User: The target is a WYL domain-containing protein from Acinetobacter.

Target sequence: MNLRIGLVRKKKEIVLSVQHQAAEHFEQRQLFSEQKIMKKNDDGSLIISSRIAHQDQIKSLIRFWIPHVKVISPIELQQSVESDLKSYLEI

Starting nanobody, numbered sequentially: QVQLVESGGGLVQAGGSLRLSCAASGITFSIDEMAWYRQDPGKQRALVARIFDTGITEYDDSVKGRFTISRDNAKNTVHLQMNSLKPEDTAVYYCNADYWRDDDDYWGQGTQVTVSS

Computed backbone of the complex, before any changes:
């Protein structure tokens, strides 16, 4: 079956950490698709989840928030972001 | 070929415990998320618990404090320890696995849990 006929992509769950410097923004707005705050840590940082349909768009949004947002899961997504940063820094 | 095989379901009296297990085979990728869903007759499957590849967990409110999800990434297995069982926990439980780069859903065959009064 040609999956392009369906067009609707299965949403994938990601988990992000948000440092305290950016936390208020995430508490006040839905910045990631279907964002939920899973935990607020004592240091003011957040653990959040998001359900995303478009993998190619998620890295752009994550990059906007660097260095205050990191991917906790999937591990491969965080590795991909780190790889892009290393390439940019020529290391 | 990816296969998920559940085990550990059965009949138990209220207040009892069961441990569900699910083993994934035929995997050539790192599973990002493993989960347990339940299905009541005529209803859609509902999330009971999930565990991410970093060990972070999420539970439905009705099972918090009674159920514990765990995984062994080396063996591609997930477990659901079900304590203090209630008749309303009666359902078919399904194992689910997800991979970030894959559009496919991976599901087990389901295992019946029946909790008698």
């Amino acid at each position: 079956m040609n999956l392009r006929i369906g067009l609707v992509r299965k949403k994938k769950e990601i988990v992000l950490s948000v440092q305290h410097q950016a936390a208020e923004h995430f508490e006040q707005r839905q910045l990631f698709s279907e964002q939920k705050i899973m935990k607020k840590n004592d240091d003011g940082s957040l653990i959040i989840s998001s359900r995303i349909a478009h993998q190619d768009q998620i890295k752009s949004l994550i990059r906007f928030w660097i260095p205050h947002v990191k991917v906790i899961s999937p591990i491969e997504l965080q590795q991909s972001v780190e790889s892009d940063l290393k390439s940019y820094l020529e290391i | 070929q990816v296969q998920l095989v559940e085990s550990g379901g059965g009949l138990v009296q209220a207040g009892g415990s069961l441990r569900l297990s699910c083993a994934a085979s035929g995997i050539t990728f790192s599973i990002d998320e493993m989960a347990w869903y339940r299905q009541d007759p005529g209803k859609q499957r509902a999330l009971v618990a999930r565990i991410f590849d970093t060990g972070i967990t999420e539970y439905d409110d009705s099972v918090k404090g009674r159920f514990t999800i765990s995984r062994d990434n080396a063996k591609n297995t997930v477990h659901l320890q079900m304590n203090s069982l209630k008749p309303e926990d009666t359902a078919v439980y399904y194992c689910n696995a997800d991979y970030w780069r894959d559009d496919d859903d991976y599901w087990g065959q389901g295992t019946q849990v029946t909790v008698s009064s």

Reply: Every structure here, and every gain, loss or tie in binding, is computed rather than measured.

User: The nanobody's D105, in CDR3, rests against the target's K10 and forms a salt bridge with it. Is the D105I variant a stronger binder than its parent, or a weaker one?

Reply: A weaker one, by prediction, with no reliably placed complex. Isoleucine cannot pair with lysine's charge, which probably explains the loss.

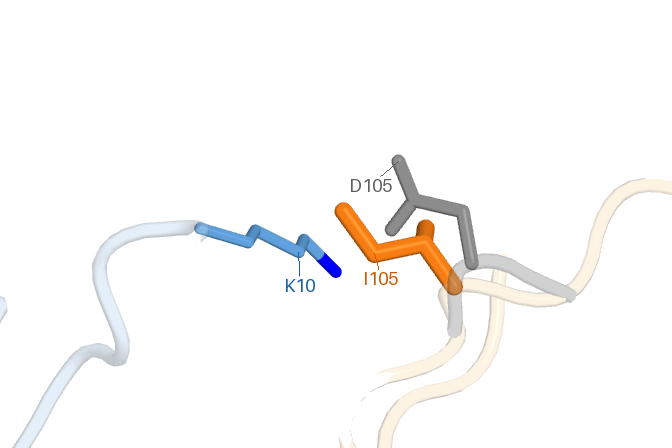
D105I laid onto the parent's pose near target K10, with the old side chain gray, the new one orange and target residues blue. The close-ups each come from a single predicted structure, whose polar contacts are dashed; a bond that most other predictions lack is treated as absent in the text.

User: In CDR2, E58 pairs with target K36 but lies near the like-charged E13. In CDR3, Y99 touches and hydrogen-bonds to target E76, while its backbone bonds to K12. Can E58R+Y99F be regarded as beneficial?

Reply: No, it is predicted to be inconsequential, so the parent stays. R58 bridges to E13 and touches M38, but sits near the positive K36. F99 keeps only the backbone bond, and the binder's R101 now leans on E76. Gains and losses may cancel.

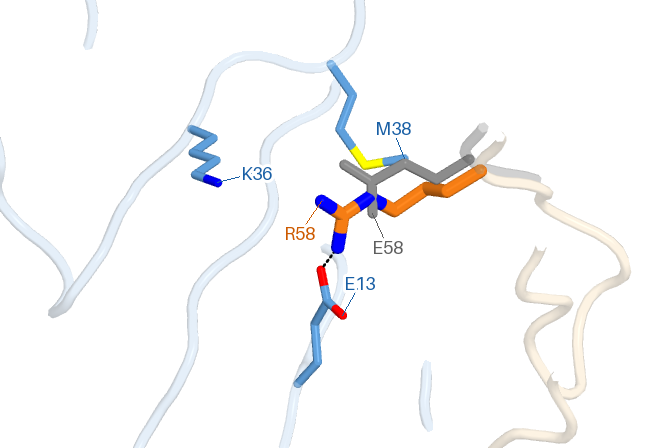
E58R with target E13, K36 and M38.

User: D53, in CDR2, lies against target I75 and hydrogen-bonds to its backbone and to S73. Does D53F improve binding?

Reply: No, predicted binding is far worse, and the pose is uncertain. A bulky ring that cannot make those hydrogen bonds probably fits this polar spot badly.

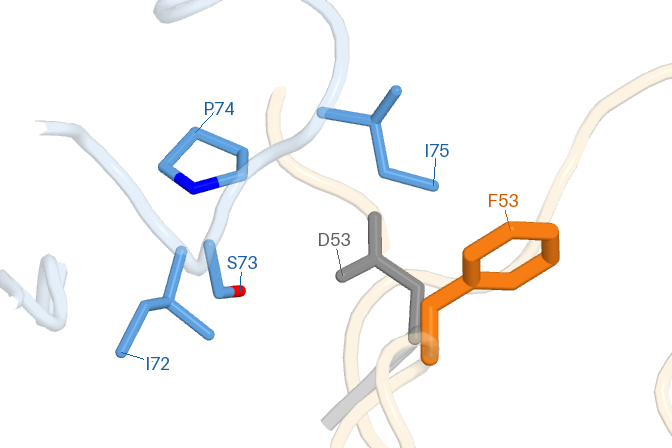
D53F with target I72, S73, P74 and I75.

User: R50, also in CDR2, forms a salt bridge with target E13. Could R50F weaken the interaction?

Reply: Yes, it likely does in the model, which finds no dependable docking. Phenylalanine presumably deprives the acidic E13 of its positive partner.

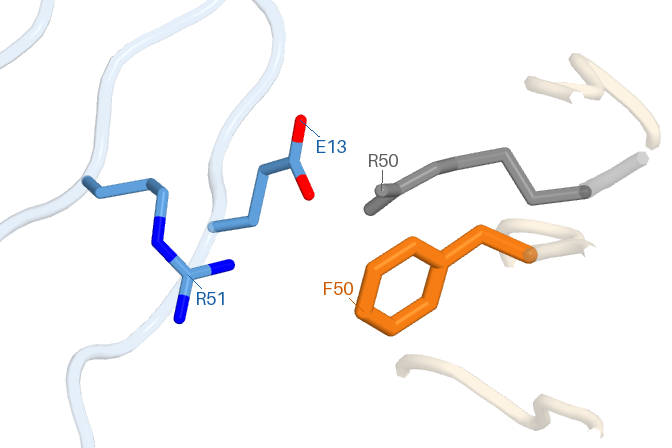
R50F with target E13 and R51.

User: Back at D53, with its bonds to target S73 and the I75 backbone, what would you anticipate from D53N?

Reply: A large predicted decline, with no trustworthy pose. Asparagine is nearly the same size but replaces a charged oxygen with a hydrogen-bond donor. That suggests the site needs the carboxylate itself.

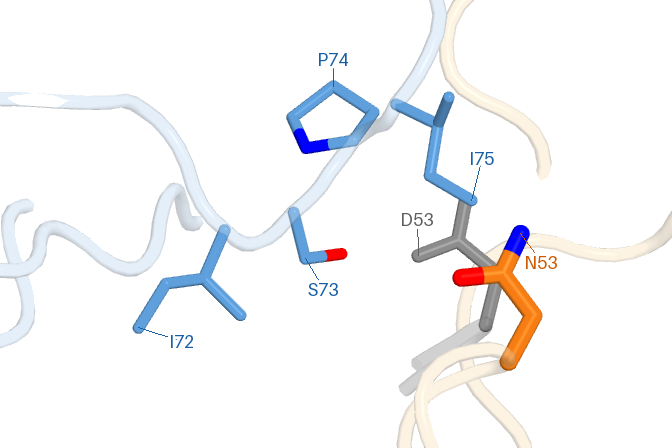
D53N with target I72, S73, P74 and I75.

User: I56, in CDR2, sits against target I72. Is I56V good or bad for binding?

Reply: Neither, as computed, and the parent is kept. V56 only grazes target V15, M38 and I72, while the binder's T54 gains a hydrogen bond to the I72 backbone. This hydrophobic patch seems to tolerate a slightly smaller residue.

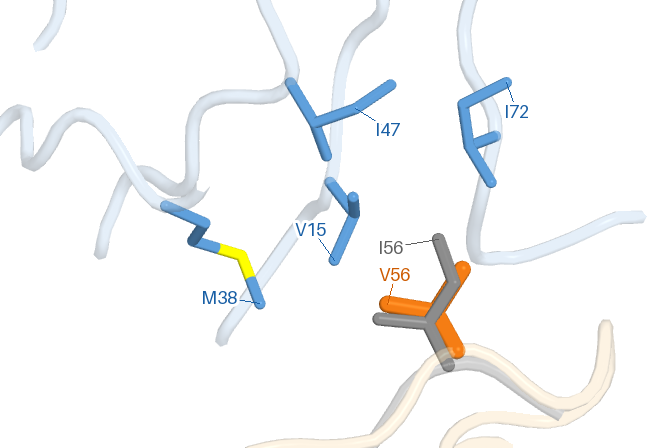
I56V with target V15, M38, I47 and I72.

User: D32, in CDR1, touches target P74. Is the D32E variant stronger or weaker than the parent?

Reply: Much weaker in the prediction, and its placement is unreliable. The longer acid may crowd P74 or bring its charge closer to the target's E76.

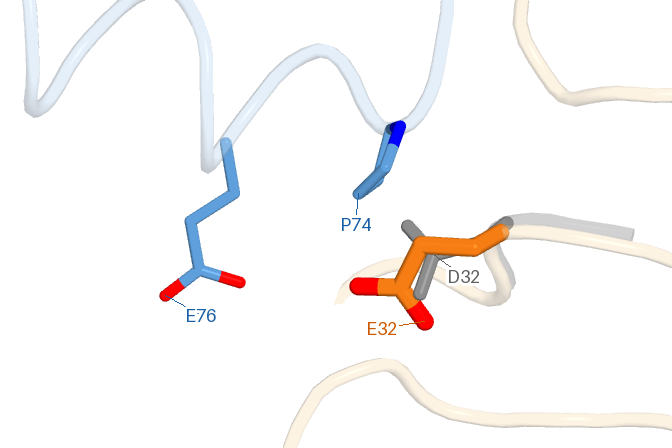
D32E with target P74 and E76.

User: R101, in CDR3, makes a salt bridge with target E76. Is R101N beneficial?

Reply: No, it is predicted to be detrimental, leaving no well-defined complex. Asparagine is short and neutral, so it probably cannot replace arginine opposite this glutamate.

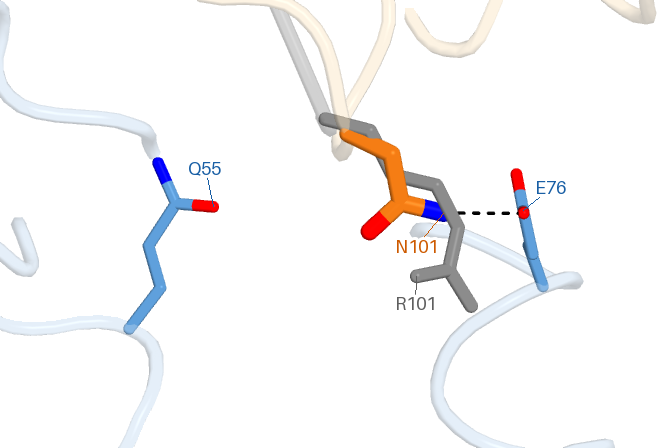
R101N with target Q55 and E76.

User: Y99 contacts target E76 through its side chain and K12 through its backbone. Does Y99W improve binding?

Reply: No, it makes modelled binding worse, and the pose is in doubt. Losing the hydroxyl seems an incomplete explanation, since the variant containing Y99F holds level. The larger ring may be hard to accommodate.

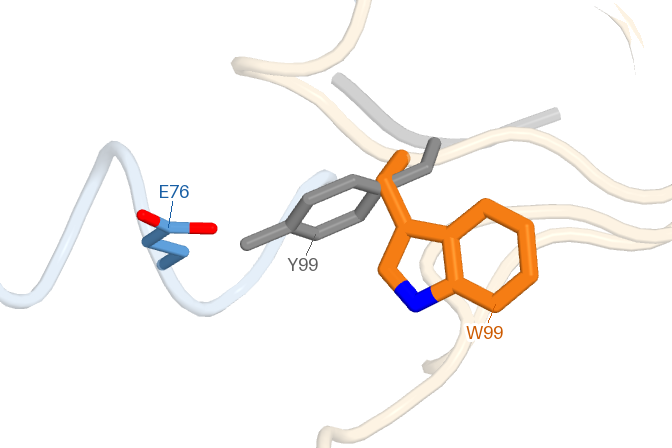
Y99W with target E76.

User: E58 still sits between an attractive K36 and a repulsive E13 on the target. Could E58K weaken the interaction?

Reply: Unlikely; the prediction is that it strengthens it, and this variant becomes the parent. K58 forms a salt bridge with E13, and the binder's D53 gains contact with P74. Pairing with E13 apparently outweighs the new repulsion from K36. Arginine makes the same pairing without a net gain, but that variant also carries Y99F.

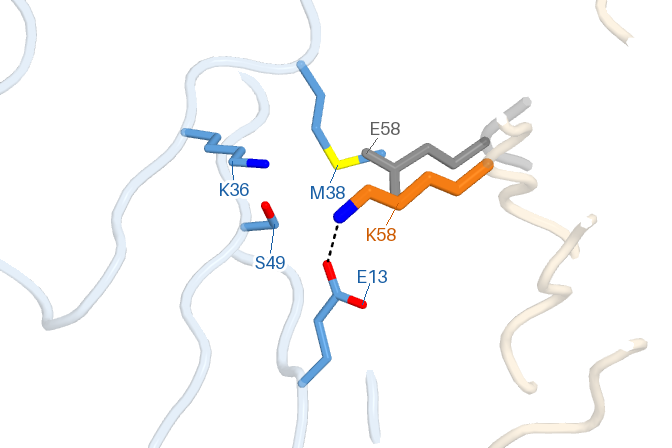
E58K with target E13, K36, M38 and S49.

User: In this parent, CDR3's W100 nestles among target K12, I14, I52, Q55, I58, P74 and L77. What would you expect from W100V?

Reply: A steep decline in predicted binding, with no credible pose. Valine is hydrophobic too, but probably far too small to fill this largely nonpolar pocket.

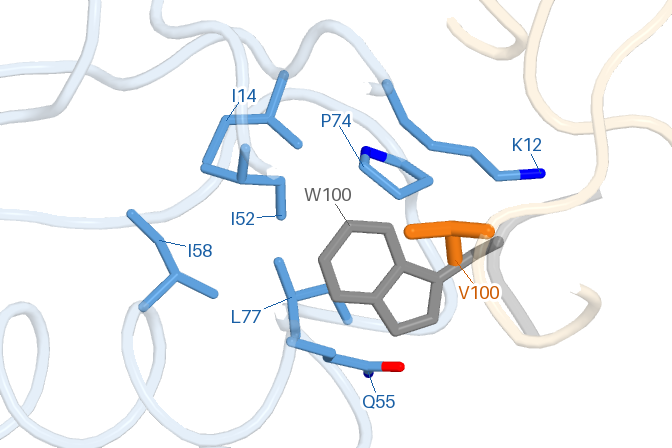
W100V with target K12, I14, I52, Q55, I58, P74 and L77.

User: R101 now both lies along target E76 and pairs with its charge. Good or bad: R101L?

Reply: Bad, according to the model. L101 only brushes E76, and the salt bridge is gone. With polar and nonpolar replacements both falling short, the positive charge looks important.

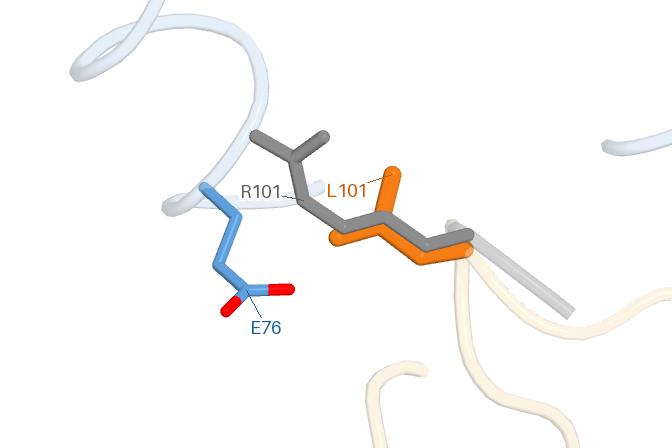
R101L with target E76.

User: D53 bonds to target S73 and the I75 backbone and touches P74 and I75, while CDR3's D103 pairs with target R9. Is D53E+D103Y stronger or weaker than the parent?

Reply: Weaker, as predicted. E53 still touches I75 but loses the hydrogen bonds, and Y103 gives up R9 for glancing contact with K10 and K12. Glutamate may be too long for the aspartate's bonding geometry, though either substitution could be responsible.

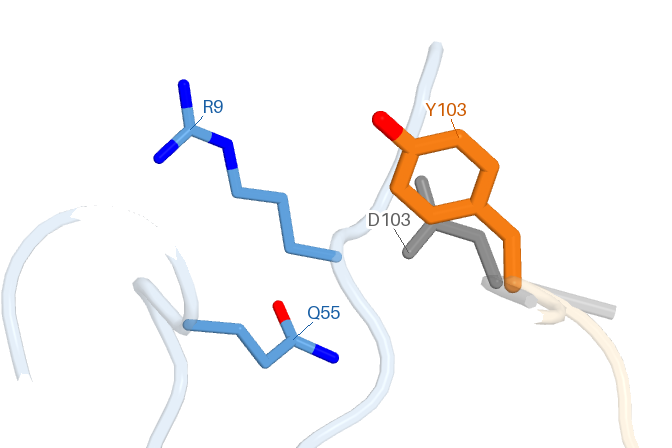
D103Y with target R9 and Q55.

User: Next to D53 and its hydrogen bonds, the binder's T54 rests on target I72 and I75. Can D53V+T54A be considered beneficial?

Reply: No, it is computed to be highly detrimental, with no settled pose. Valine cannot make the aspartate's side-chain bonds, and alanine offers less surface for packing. Other results at position 53 suggest D53V could suffice, but the effects are not separated.

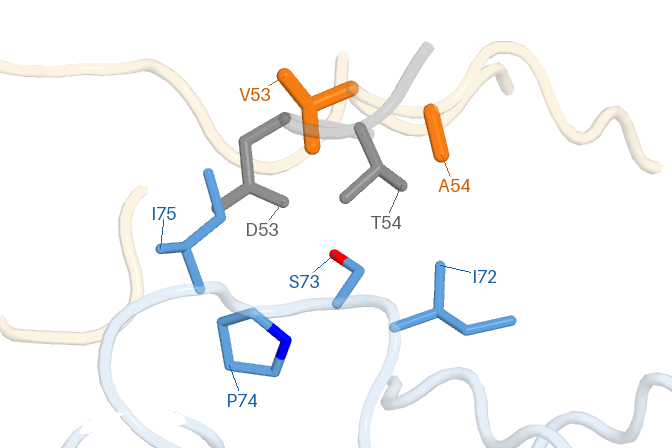
D53V+T54A with target I72, S73, P74 and I75.

User: D32 touches target P74 and, in this parent, lies near the like-charged E76. Does D32S improve binding?

Reply: Yes, in the prediction, and it is carried forward. S32 makes no lasting target contact, while the binder's K58 gains a hydrogen bond to S49. The likely benefit is removing an acid near E76, which also fits the poor result for D32E.

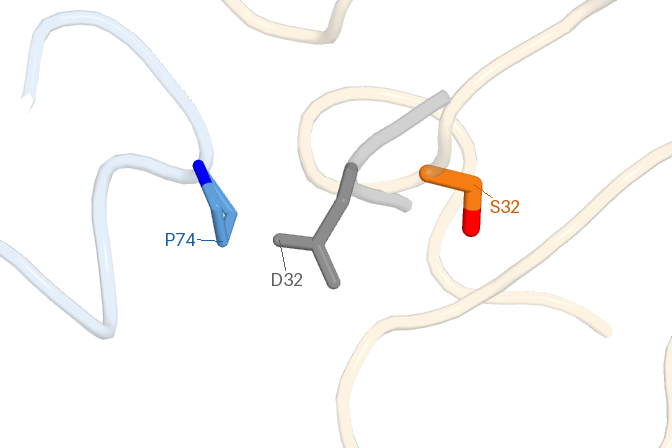
D32S with target P74.

User: Could D53S weaken the interaction, given D53's contacts with target S73, P74 and I75?

Reply: Yes, it is expected to weaken it greatly, and the complex cannot be placed reliably. Serine can hydrogen-bond, but it probably lacks the reach and charge this site needs.

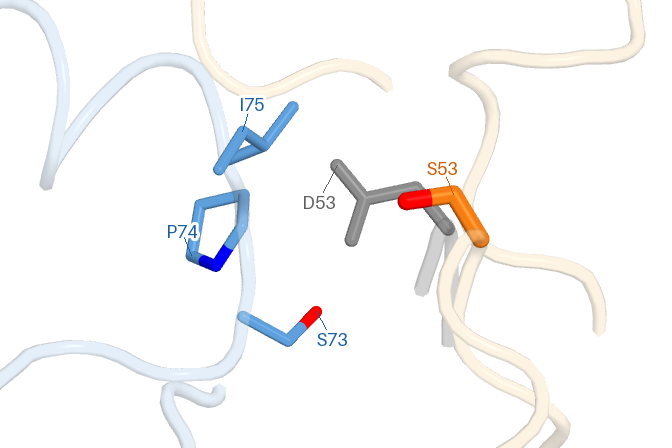
D53S with target S73, P74 and I75.

User: T54 lies against target I72 and I75, and CDR3's D98 touches and pairs with target K12. What would you anticipate from T54L+D98E?

Reply: A large computed decline. L54 keeps only I75, and E98 pairs with K10 instead of K12. The binder's Y99 loses its hold on E76, which I31, W100 and R101 now press against. The longer side chains may shift the loops, but neither can be blamed individually.

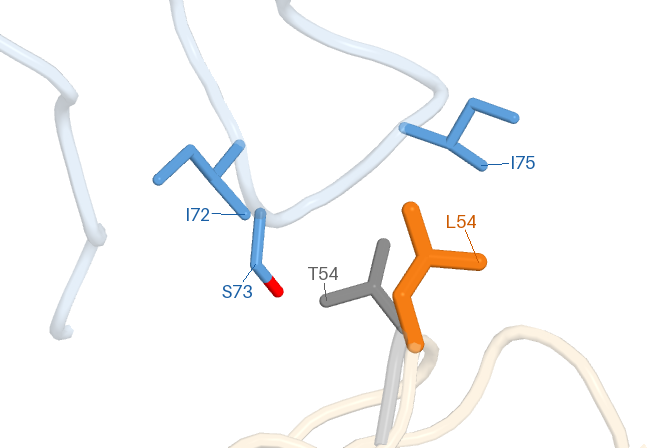
T54L with target I72, S73 and I75.

User: CDR1's E33 just grazes target E13, and Y99 still engages target E76 and K12. Good or bad: E33S+Y99V?

Reply: Good, by prediction, so this becomes the parent. S33 has no persistent target contact. V99 keeps the backbone bond to K12 and lets go of E76, against which the binder's R101 now packs. Removing an acid near E13 may help, as may making room for R101, but neither substitution is tested alone.

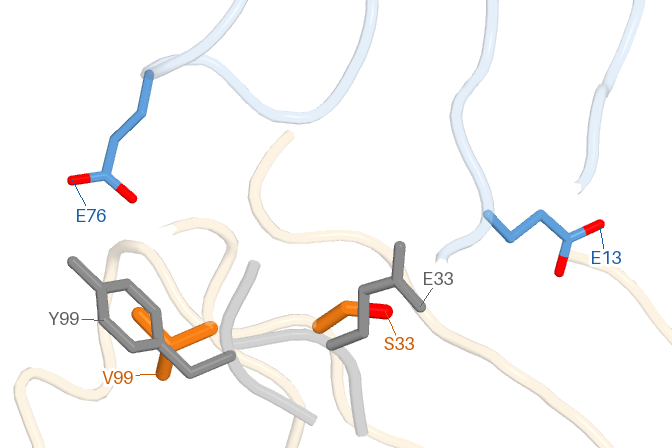
E33S+Y99V with target E13 and E76.

User: D98 now forms salt bridges with target K10 and K12, while D104, also in CDR3, barely reaches K10. Is D98Y+D104E stronger or weaker than the parent?

Reply: Weaker in the model, so the parent stands. Y98 touches K12 and hydrogen-bonds to Q55, and E104 makes no stable contact. The binder's V99 and D102 lose their backbone bonds to K12, and W100 loses contact with it. New backbone bonds from W100 to Q55 and R101 to E76 apparently do not compensate. Losing D98's charge is a plausible cause, though D104E may contribute.

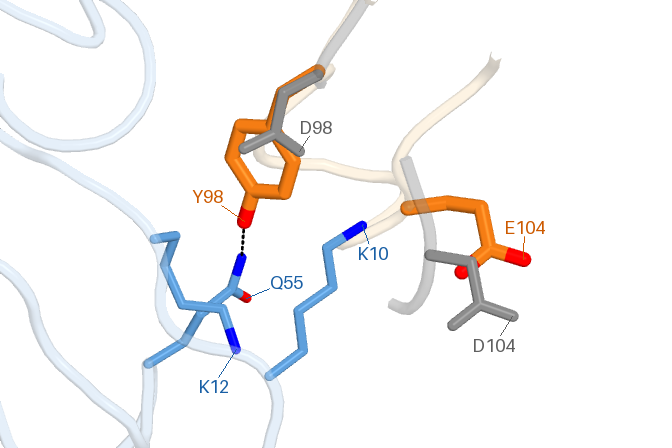
D98Y+D104E with target K10, K12 and Q55.

User: Which design comes out best, and what does this target want?

Reply: The best carries D32S+E33S+E58K+Y99V. It is predicted to bind far better than the start, with moderate confidence in its interface.

Final sequence: QVQLVESGGGLVQAGGSLRLSCAASGITFSISSMAWYRQDPGKQRALVARIFDTGITKYDDSVKGRFTISRDNAKNTVHLQMNSLKPEDTAVYYCNADVWRDDDDYWGQGTQVTVSS

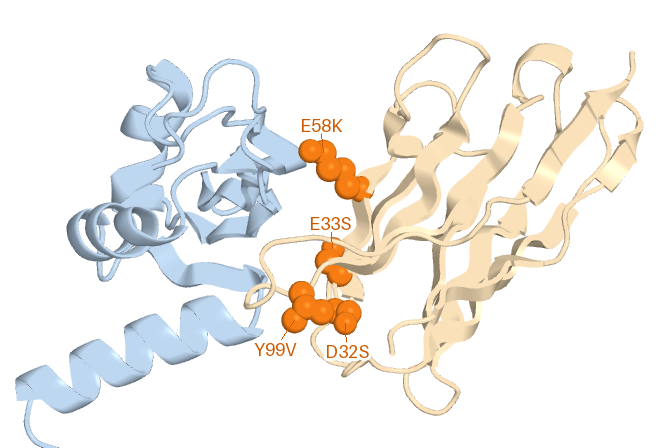
The final complex, with the target pale blue, the binder pale orange and the side chains that differ from the start as orange spheres.

The predictions favor keeping the binder's W100 as a large aromatic in the pocket around target I14, I52, I58 and L77, and keeping D53 to bond with target S73 and the I75 backbone. Every variant replacing either fares worse. Binder F52, T54 and I56 supply packing around target V15, I72 and I75, with valine tolerated at 56.

They also favor matching charges locally. Target E13 suits the binder's R50 and K58, and target E76 suits R101. Target K10 and K12 suit the aspartates at binder positions 98 and 105, with K12 also held by backbone bonds from 99 and 102.

Small, neutral serine is favored at binder position 32, while serine at 33 and valine at 99 are supported only as a pair. The predictions argue against acids beside target E13 or E76, tryptophan at binder position 99, shrinking W100, and neutral replacements for R50, R101 or D105.